Student: The target is Cas2, a bacterial endoribonuclease from a type I-E CRISPR system. The binder is an 81-residue minibinder.

Target sequence: MTLTVVVTRDVPDRFRGFLASAMLEIAPGVYTSPNLTKPVRERIWAVLVDWHGVLEQGSVVMTWRDRGSAGNQVIRTLGCPPVTLVEHDGIVLAKRGLHGGEGTDAFCTI

Starting binder: SDEELVEFFYDLAEMVGGNAQTMHNSGMSQEAINRKLDDAVTNIRDFLEDKTENKKLIDELMEELKESVAEFKEELKELNQ

The predicted pose of the binder on its target:
Amino acid sequence: MTLTVVVTRDVPDRFRGFLASAMLEIAPGVYTSPNLTKPVRERIWAVLVDWHGVLEQGSVVMTWRDRGSAGNQVIRTLGCPPVTLVEHDGIVLAKRGLHGGEGTDAFCTI
Amino acid sequence: SDEELVEFFYDLAEMVGGNAQTMHNSGMSQEAINRKLDDAVTNIRDFLEDKTENKKLIDELMEELKESVAEFKEELKELNQ
């Protein structure tokens, strides 16, 4: 089990209601859980993907610790450019995708 | 499948109870916790209605959740005495 964090922006109310039932809302649109198992986290993410694919409103970022990944975390996004962690010469860097607006990538950030 | 949905429902119900306990341990008032539990009932029904058309199953699961929520409210109230 590991800490999972979900941050939402401008999503329909059902996203926030569902997340607030499954996770603890520690600030508006910010949800945490220290005890999500991988299967449950995947099911939660699948719900968010499904709803976002239909509603196409707002953005979601989910992240959790994963020692097998660059930067020891996995980052999932909906409705904003993907963020990929890469390791280069022992330094962990964040790469942002360009989808959603070239000059406005900062606008899509959580 | 409805079988996978039932498994997920029980995971969600457990997390609702765990969140309520965390809110209590953090000093949240009983009134605020009860509102969050009632919200969870509404939100979980919305989720179930989105995932299945089996209204009998939804009604059965929701009756179980409401009973569990009522028990959590009473347990937390007793802890505040």

Where do they meet?

Tutor: Two binder helices cover a largely helical site, where target Phe18, Ala22, Val40 and Val47 offer nonpolar surface and Arg14, Arg43 and Asp50 supply charge. Every structure and binding outcome here is computed, not measured. Each mutant is compared with the parent sequence, the best design so far.

Student: Binder Ala40 grazes target Ser21. What does Ala40Val do?

Tutor: It is predicted to be tolerated, without gain, so the parent sequence stays. Valine packs on Ser21, but binder Val16 loses that contact, perhaps cancelling the benefit.

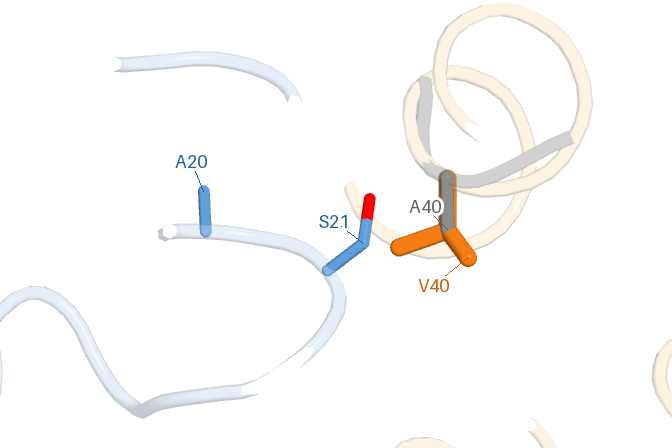
Ala40Val near target Ala20 and Ser21, with the old side chain gray, the new one orange and target residues blue. These views use one predicted model apiece and draw its polar contacts as dashes; a bond that most other predictions lack is treated as absent in the text.

Student: Binder Phe47 lies against target Phe18 and Val47. What about Phe47Trp?

Tutor: The modelled interaction is about the same. Tryptophan keeps both contacts and reaches target Trp51, so there seems to be room for bulk but little reward.

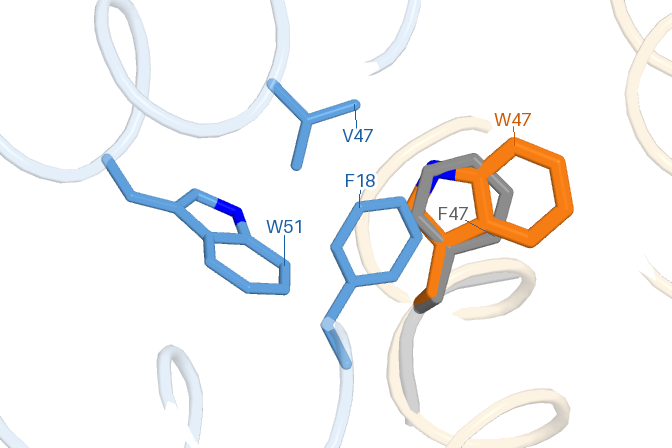
Phe47Trp with target Phe18, Val47 and Trp51.

Student: Binder Asp11 touches target Val40 and forms a salt bridge with Arg43. And Asp11Leu?

Tutor: That is expected to hurt. Leucine only brushes those residues, apparently offering too little packing to replace the charge pair.

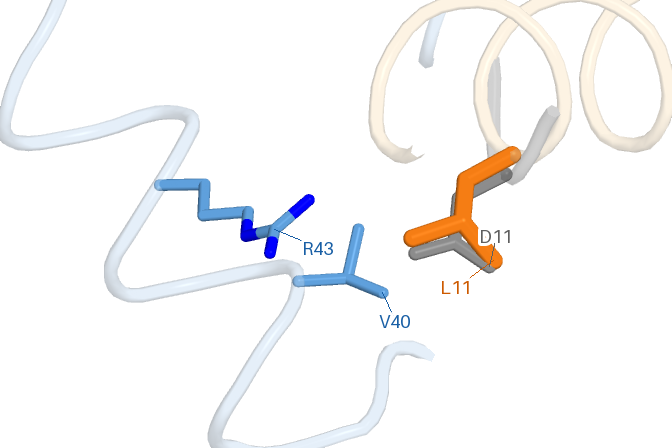
Asp11Leu with target Val40 and Arg43.

Student: Binder Asn19 rests on target Met23 and hydrogen-bonds to the backbone there and at Ser21. How does Asn19Leu fare?

Tutor: It is predicted to weaken binding. Leucine contacts target Met23 and Leu24, but its side chain cannot make hydrogen bonds, which is the likely cost.

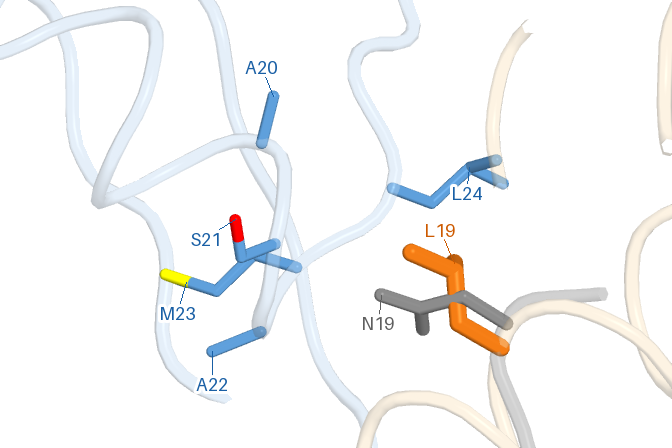
Asn19Leu beside target Ala20 through Leu24.

Student: Binder Glu7 pairs with target Arg43, and Ala40 is near target Ser21. What if Glu7Leu and Ala40Pro come together?

Tutor: The modelled interaction gets much weaker. The salt bridge goes, and both new residues hardly meet the target. Proline may distort the second helix, though this pair cannot separate the causes.

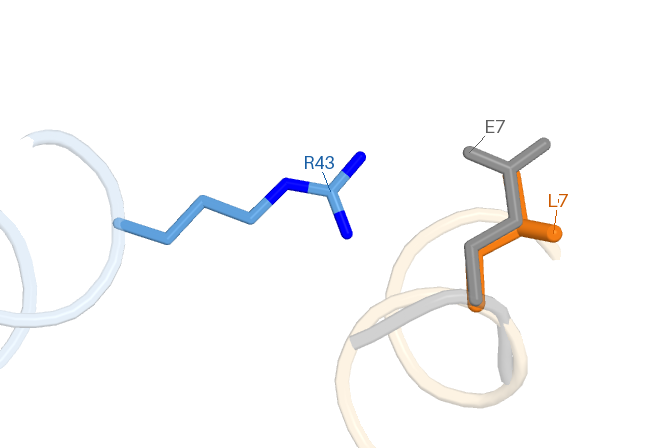
Glu7Leu with target Arg43.

Student: Binder Gly18 has no consistent target contact. What happens with Gly18Lys?

Tutor: It is predicted to stabilize the complex, and this mutant becomes the parent sequence. Lysine packs on target Asn35, while binder Met15 shifts from target Val40 to Asn35 and Leu36. Covering that loop probably helps, and replacing glycine may also steady the helix.

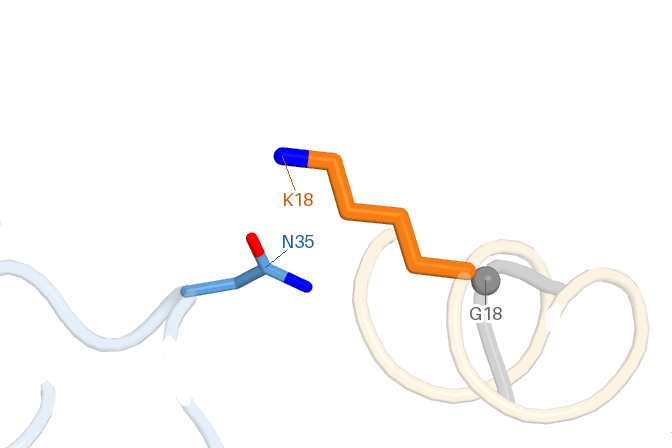
Gly18Lys with target Asn35.

Student: Binder Leu5 has no regular partner, while binder Asp50 pairs with target Arg14 and hydrogen-bonds to Trp51, close to the target's own Asp50. What about Leu5Trp with Asp50Ser?

Tutor: Together they are predicted to be damaging. Tryptophan reaches target Val47 and serine keeps the Trp51 hydrogen bond, but the salt bridge disappears. That loss may outweigh relief from the nearby negative charge, although either edit could be responsible.

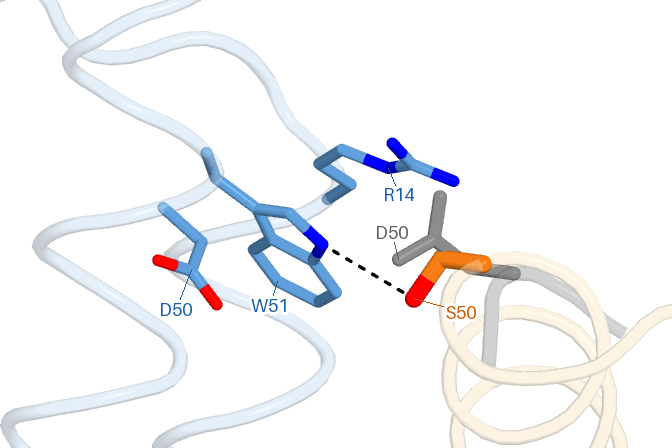
Asp50Ser with target Arg14, Asp50 and Trp51.

Student: Binder Glu4 skims target Arg43, and binder Leu12 sits on target Phe18 and Ala22. And Glu4Arg with Leu12Arg?

Tutor: They are predicted to destabilize the complex severely, and no reliable binding arrangement emerges. A charge at position 12 would face nonpolar surface, a plausible but unisolated cause.

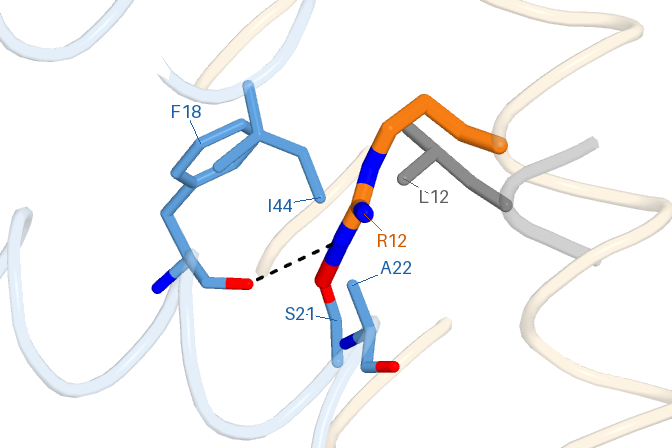
Leu12Arg with target Phe18, Ser21, Ala22 and Ile44.

Student: Binder Val16 now just brushes target Ser21, and binder Asp50 holds target Arg14 and Trp51. How do Val16Ile and Asp50Val do?

Tutor: The pair is expected to hurt badly. Isoleucine adds no packing, valine makes neither polar bond, and binder Asp46 also loses its salt bridge to target Arg14. Both mutants lacking the binder's Asp50 suffer, suggesting it matters, though each carries a second edit.

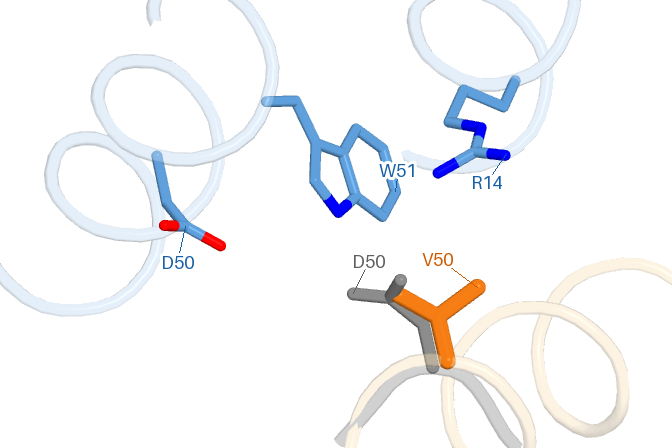
Asp50Val with target Arg14, Asp50 and Trp51.

Student: What does Glu7His do, given binder Glu7's salt bridge to target Arg43?

Tutor: Predicted binding is essentially unchanged. Histidine scarcely contacts Arg43, so this bridge looks dispensable. That points suspicion toward proline in the earlier Glu7Leu and Ala40Pro mutant.

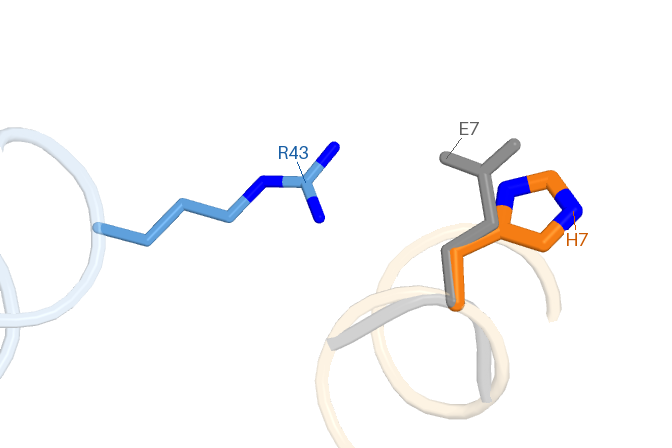
Glu7His with target Arg43.

Student: Binder Met15 contacts target Ala22, Asn35 and Leu36, and binder Phe47 now contacts target Phe18, Val47 and Trp51. What about Met15Leu with Phe47Met?

Tutor: The combination is predicted to be advantageous, and both edits enter the parent sequence. Each position keeps its partners, binder Ala40 settles on target Ser21, and the two Asp50 side chains are no longer close. Better fit or less repulsion may explain it, but neither edit can be credited alone.

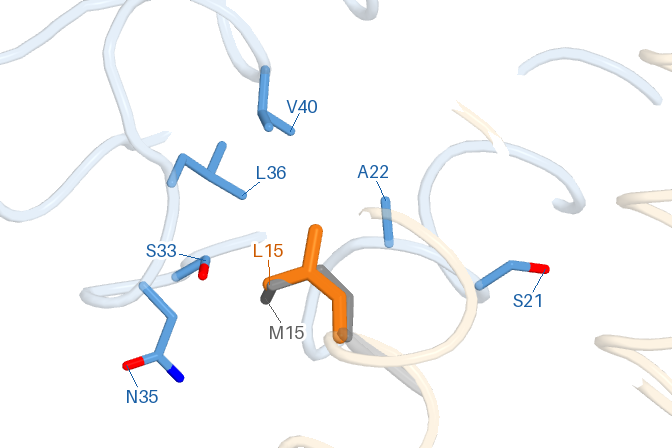
Met15Leu with target residues including Ala22, Asn35 and Leu36.

Student: Binder Asn19 now bonds to the backbone of target Ser21 and Ala22 and rests on Met23. What does Asn19Leu do in this parent sequence?

Tutor: The modelled interaction gets far weaker, with no dependable placement of the binder. Again, those backbone hydrogen bonds appear to be an anchor.

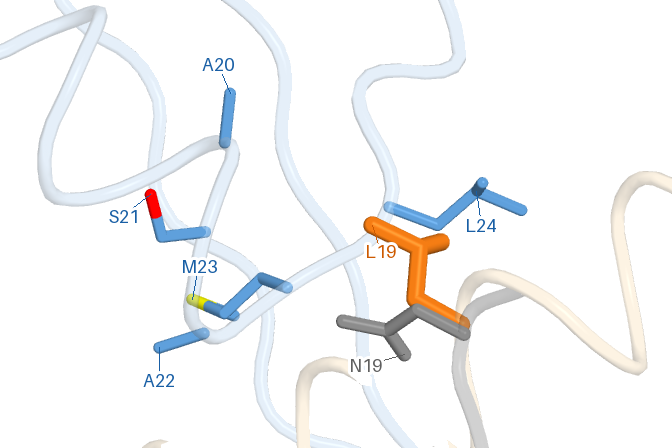
Asn19Leu, overlaid on the parent sequence's pose, beside target Ala20 through Leu24.

Student: Binder Leu5 makes only glancing contact with target Arg43. And Leu5Ala?

Tutor: It is predicted to be highly damaging, leaving the binder's position uncertain. Target contacts don't explain this; leucine may support the binder's own fold.

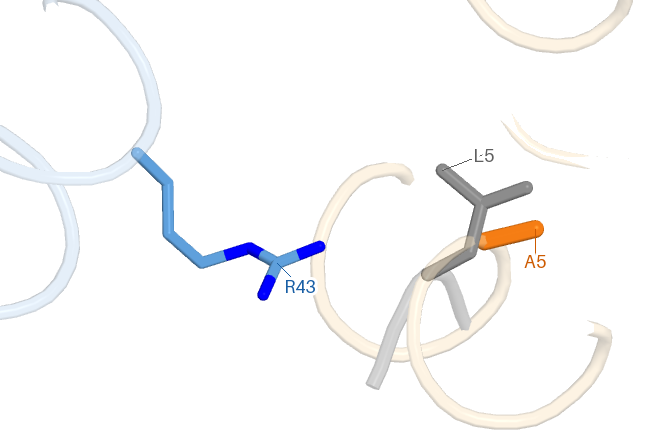
Leu5Ala, overlaid on the parent sequence's pose, with target Arg43.

Student: Binder Leu15 nestles against target Ala22, Asn35 and Leu36, while binder Lys51 lies on target Val47 and pairs with target Asp50. What about Leu15Tyr with Lys51Gln?

Tutor: They are predicted to weaken binding greatly. Tyrosine adds contact with target Val40 and a hydrogen bond to the Asn35 backbone, but binder Lys18 loses Asn35 and glutamine makes no salt bridge. Crowding, the lost charge, or both could be responsible.

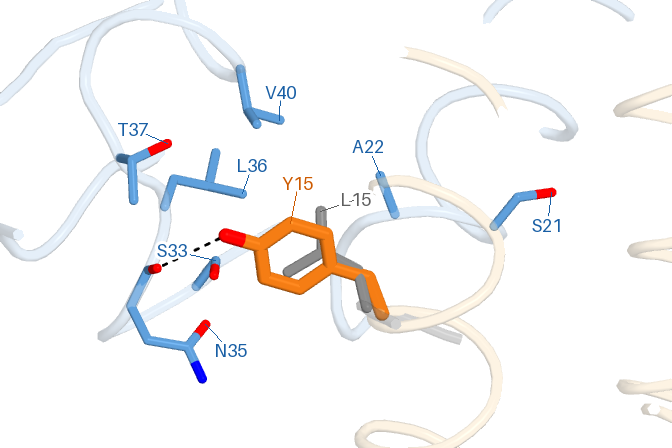
Leu15Tyr with target residues including Ala22, Asn35, Leu36 and Val40.

Student: And Lys51Ile alone, at that contact with target Val47 and Asp50?

Tutor: It is expected to hurt. Isoleucine only grazes Val47, and the bridge to target Asp50 vanishes, as does binder Asp46's to target Arg14. Lysine probably suits this spot because its long chain packs while its tip pairs.

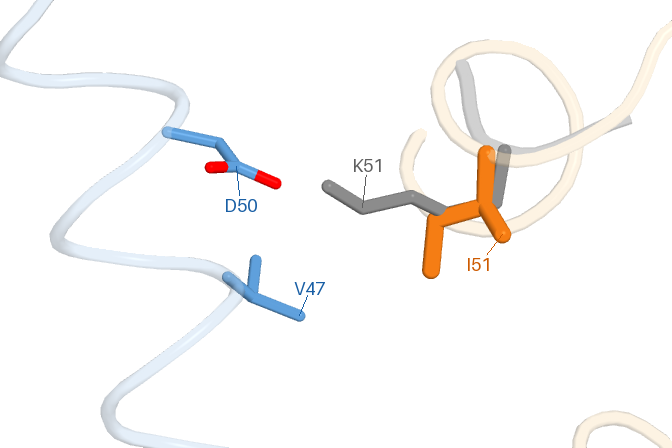
Lys51Ile with target Val47 and Asp50.

Student: Binder Met23 leans on target Leu24. How does Met23Tyr fare?

Tutor: It is predicted to be tolerated but no better. Tyrosine keeps Leu24 and bonds to the backbone of target Glu25, while binder Asn19 loses its bond to target Ser21, possibly an even trade.

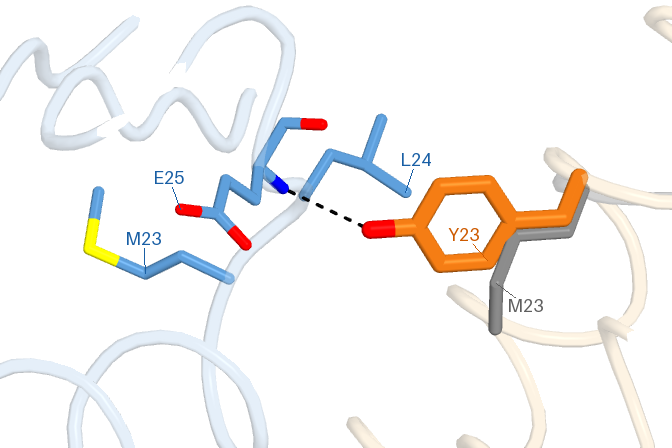
Met23Tyr with target Met23, Leu24 and Glu25.

Student: Binder Glu4 now forms a salt bridge with target Arg43. What does Glu4Arg do by itself?

Tutor: The modelled interaction hardly changes. Despite the like charges, a backbone hydrogen bond links this position to Arg43. This makes Leu12Arg the likelier culprit in the earlier pair, although the parent sequence differs.

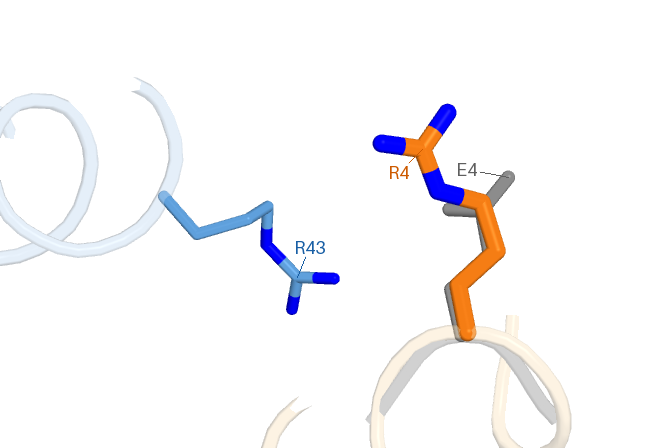
Glu4Arg with target Arg43.

Student: What about Leu15Ile, where binder Leu15 meets target Ala22, Asn35 and Leu36?

Tutor: It is predicted to destabilize the complex. Isoleucine keeps only Ala22, binder Lys18 loses target Asn35, and binder Asn19 loses both backbone bonds. Branching close to the backbone seems to fit poorly here.

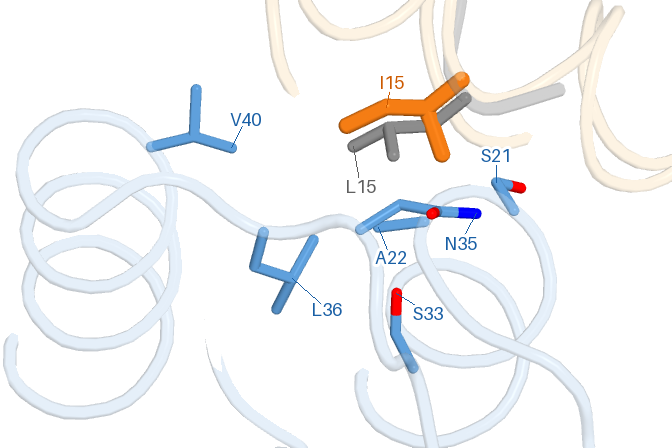
Leu15Ile with target residues including Ala22, Asn35 and Leu36.

Student: Binder Glu4 pairs with target Arg43, and binder Phe8 sits among target Phe18, Arg43, Ile44 and Val47. What happens with Glu4Thr and Phe8Arg?

Tutor: The modelled interaction gets much weaker, and the binder docks differently. Threonine has no lasting contact, and arginine pairs with target Asp50. Since position 4 tolerates a charge reversal, losing the phenylalanine's packing is the likelier cause.

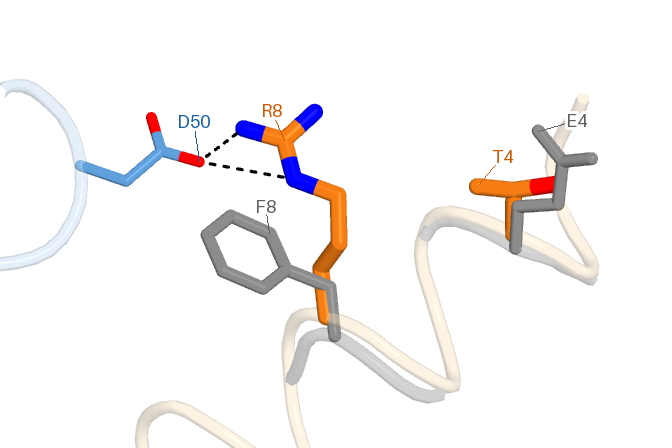
Phe8Arg and Glu4Thr with target Asp50, the old binder overlaid on the new pose.

Student: Which design comes out best overall?

Tutor: The one carrying Met15Leu, Gly18Lys and Phe47Met, which has a confidently modelled interface and is predicted to bind more strongly than the start.

Final binder: SDEELVEFFYDLAELVGKNAQTMHNSGMSQEAINRKLDDAVTNIRDMLEDKTENKKLIDELMEELKESVAEFKEELKELNQ

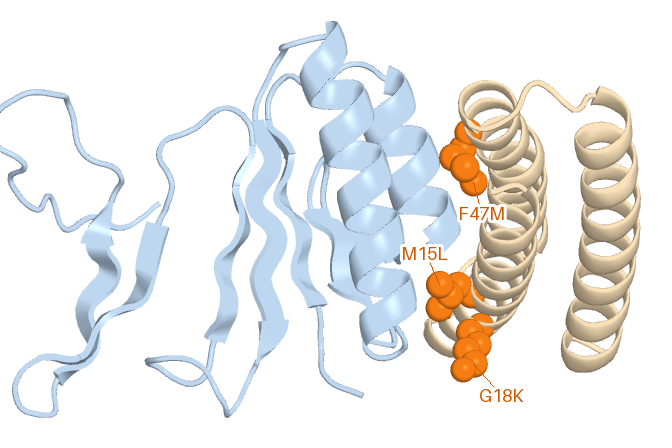
The final complex, with the target pale blue, the binder pale orange and side chains that differ from the start as orange spheres.

Student: So what does this target want from a binder?

Tutor: The predictions favor nonpolar side chains at binder positions 8, 12 and 47, covering target Phe18 and its neighbors. By the target's Asn35 loop, they favor leucine or methionine at 15 and lysine at 18, with Asn19 bonding to the backbone around target Ser21. They also favor keeping binder Asp11 near target Arg43, binder Asp50 against target Arg14 and Trp51, and binder Lys51 against target Asp50.

Binder positions 4, 7 and 23 look more forgiving. The predictions argue against shrinking Leu5, isoleucine at 15, and nonpolar replacements at 11, 19 or 51. On evidence from paired edits only, they also disfavor proline at 40 and arginine at 8 or 12.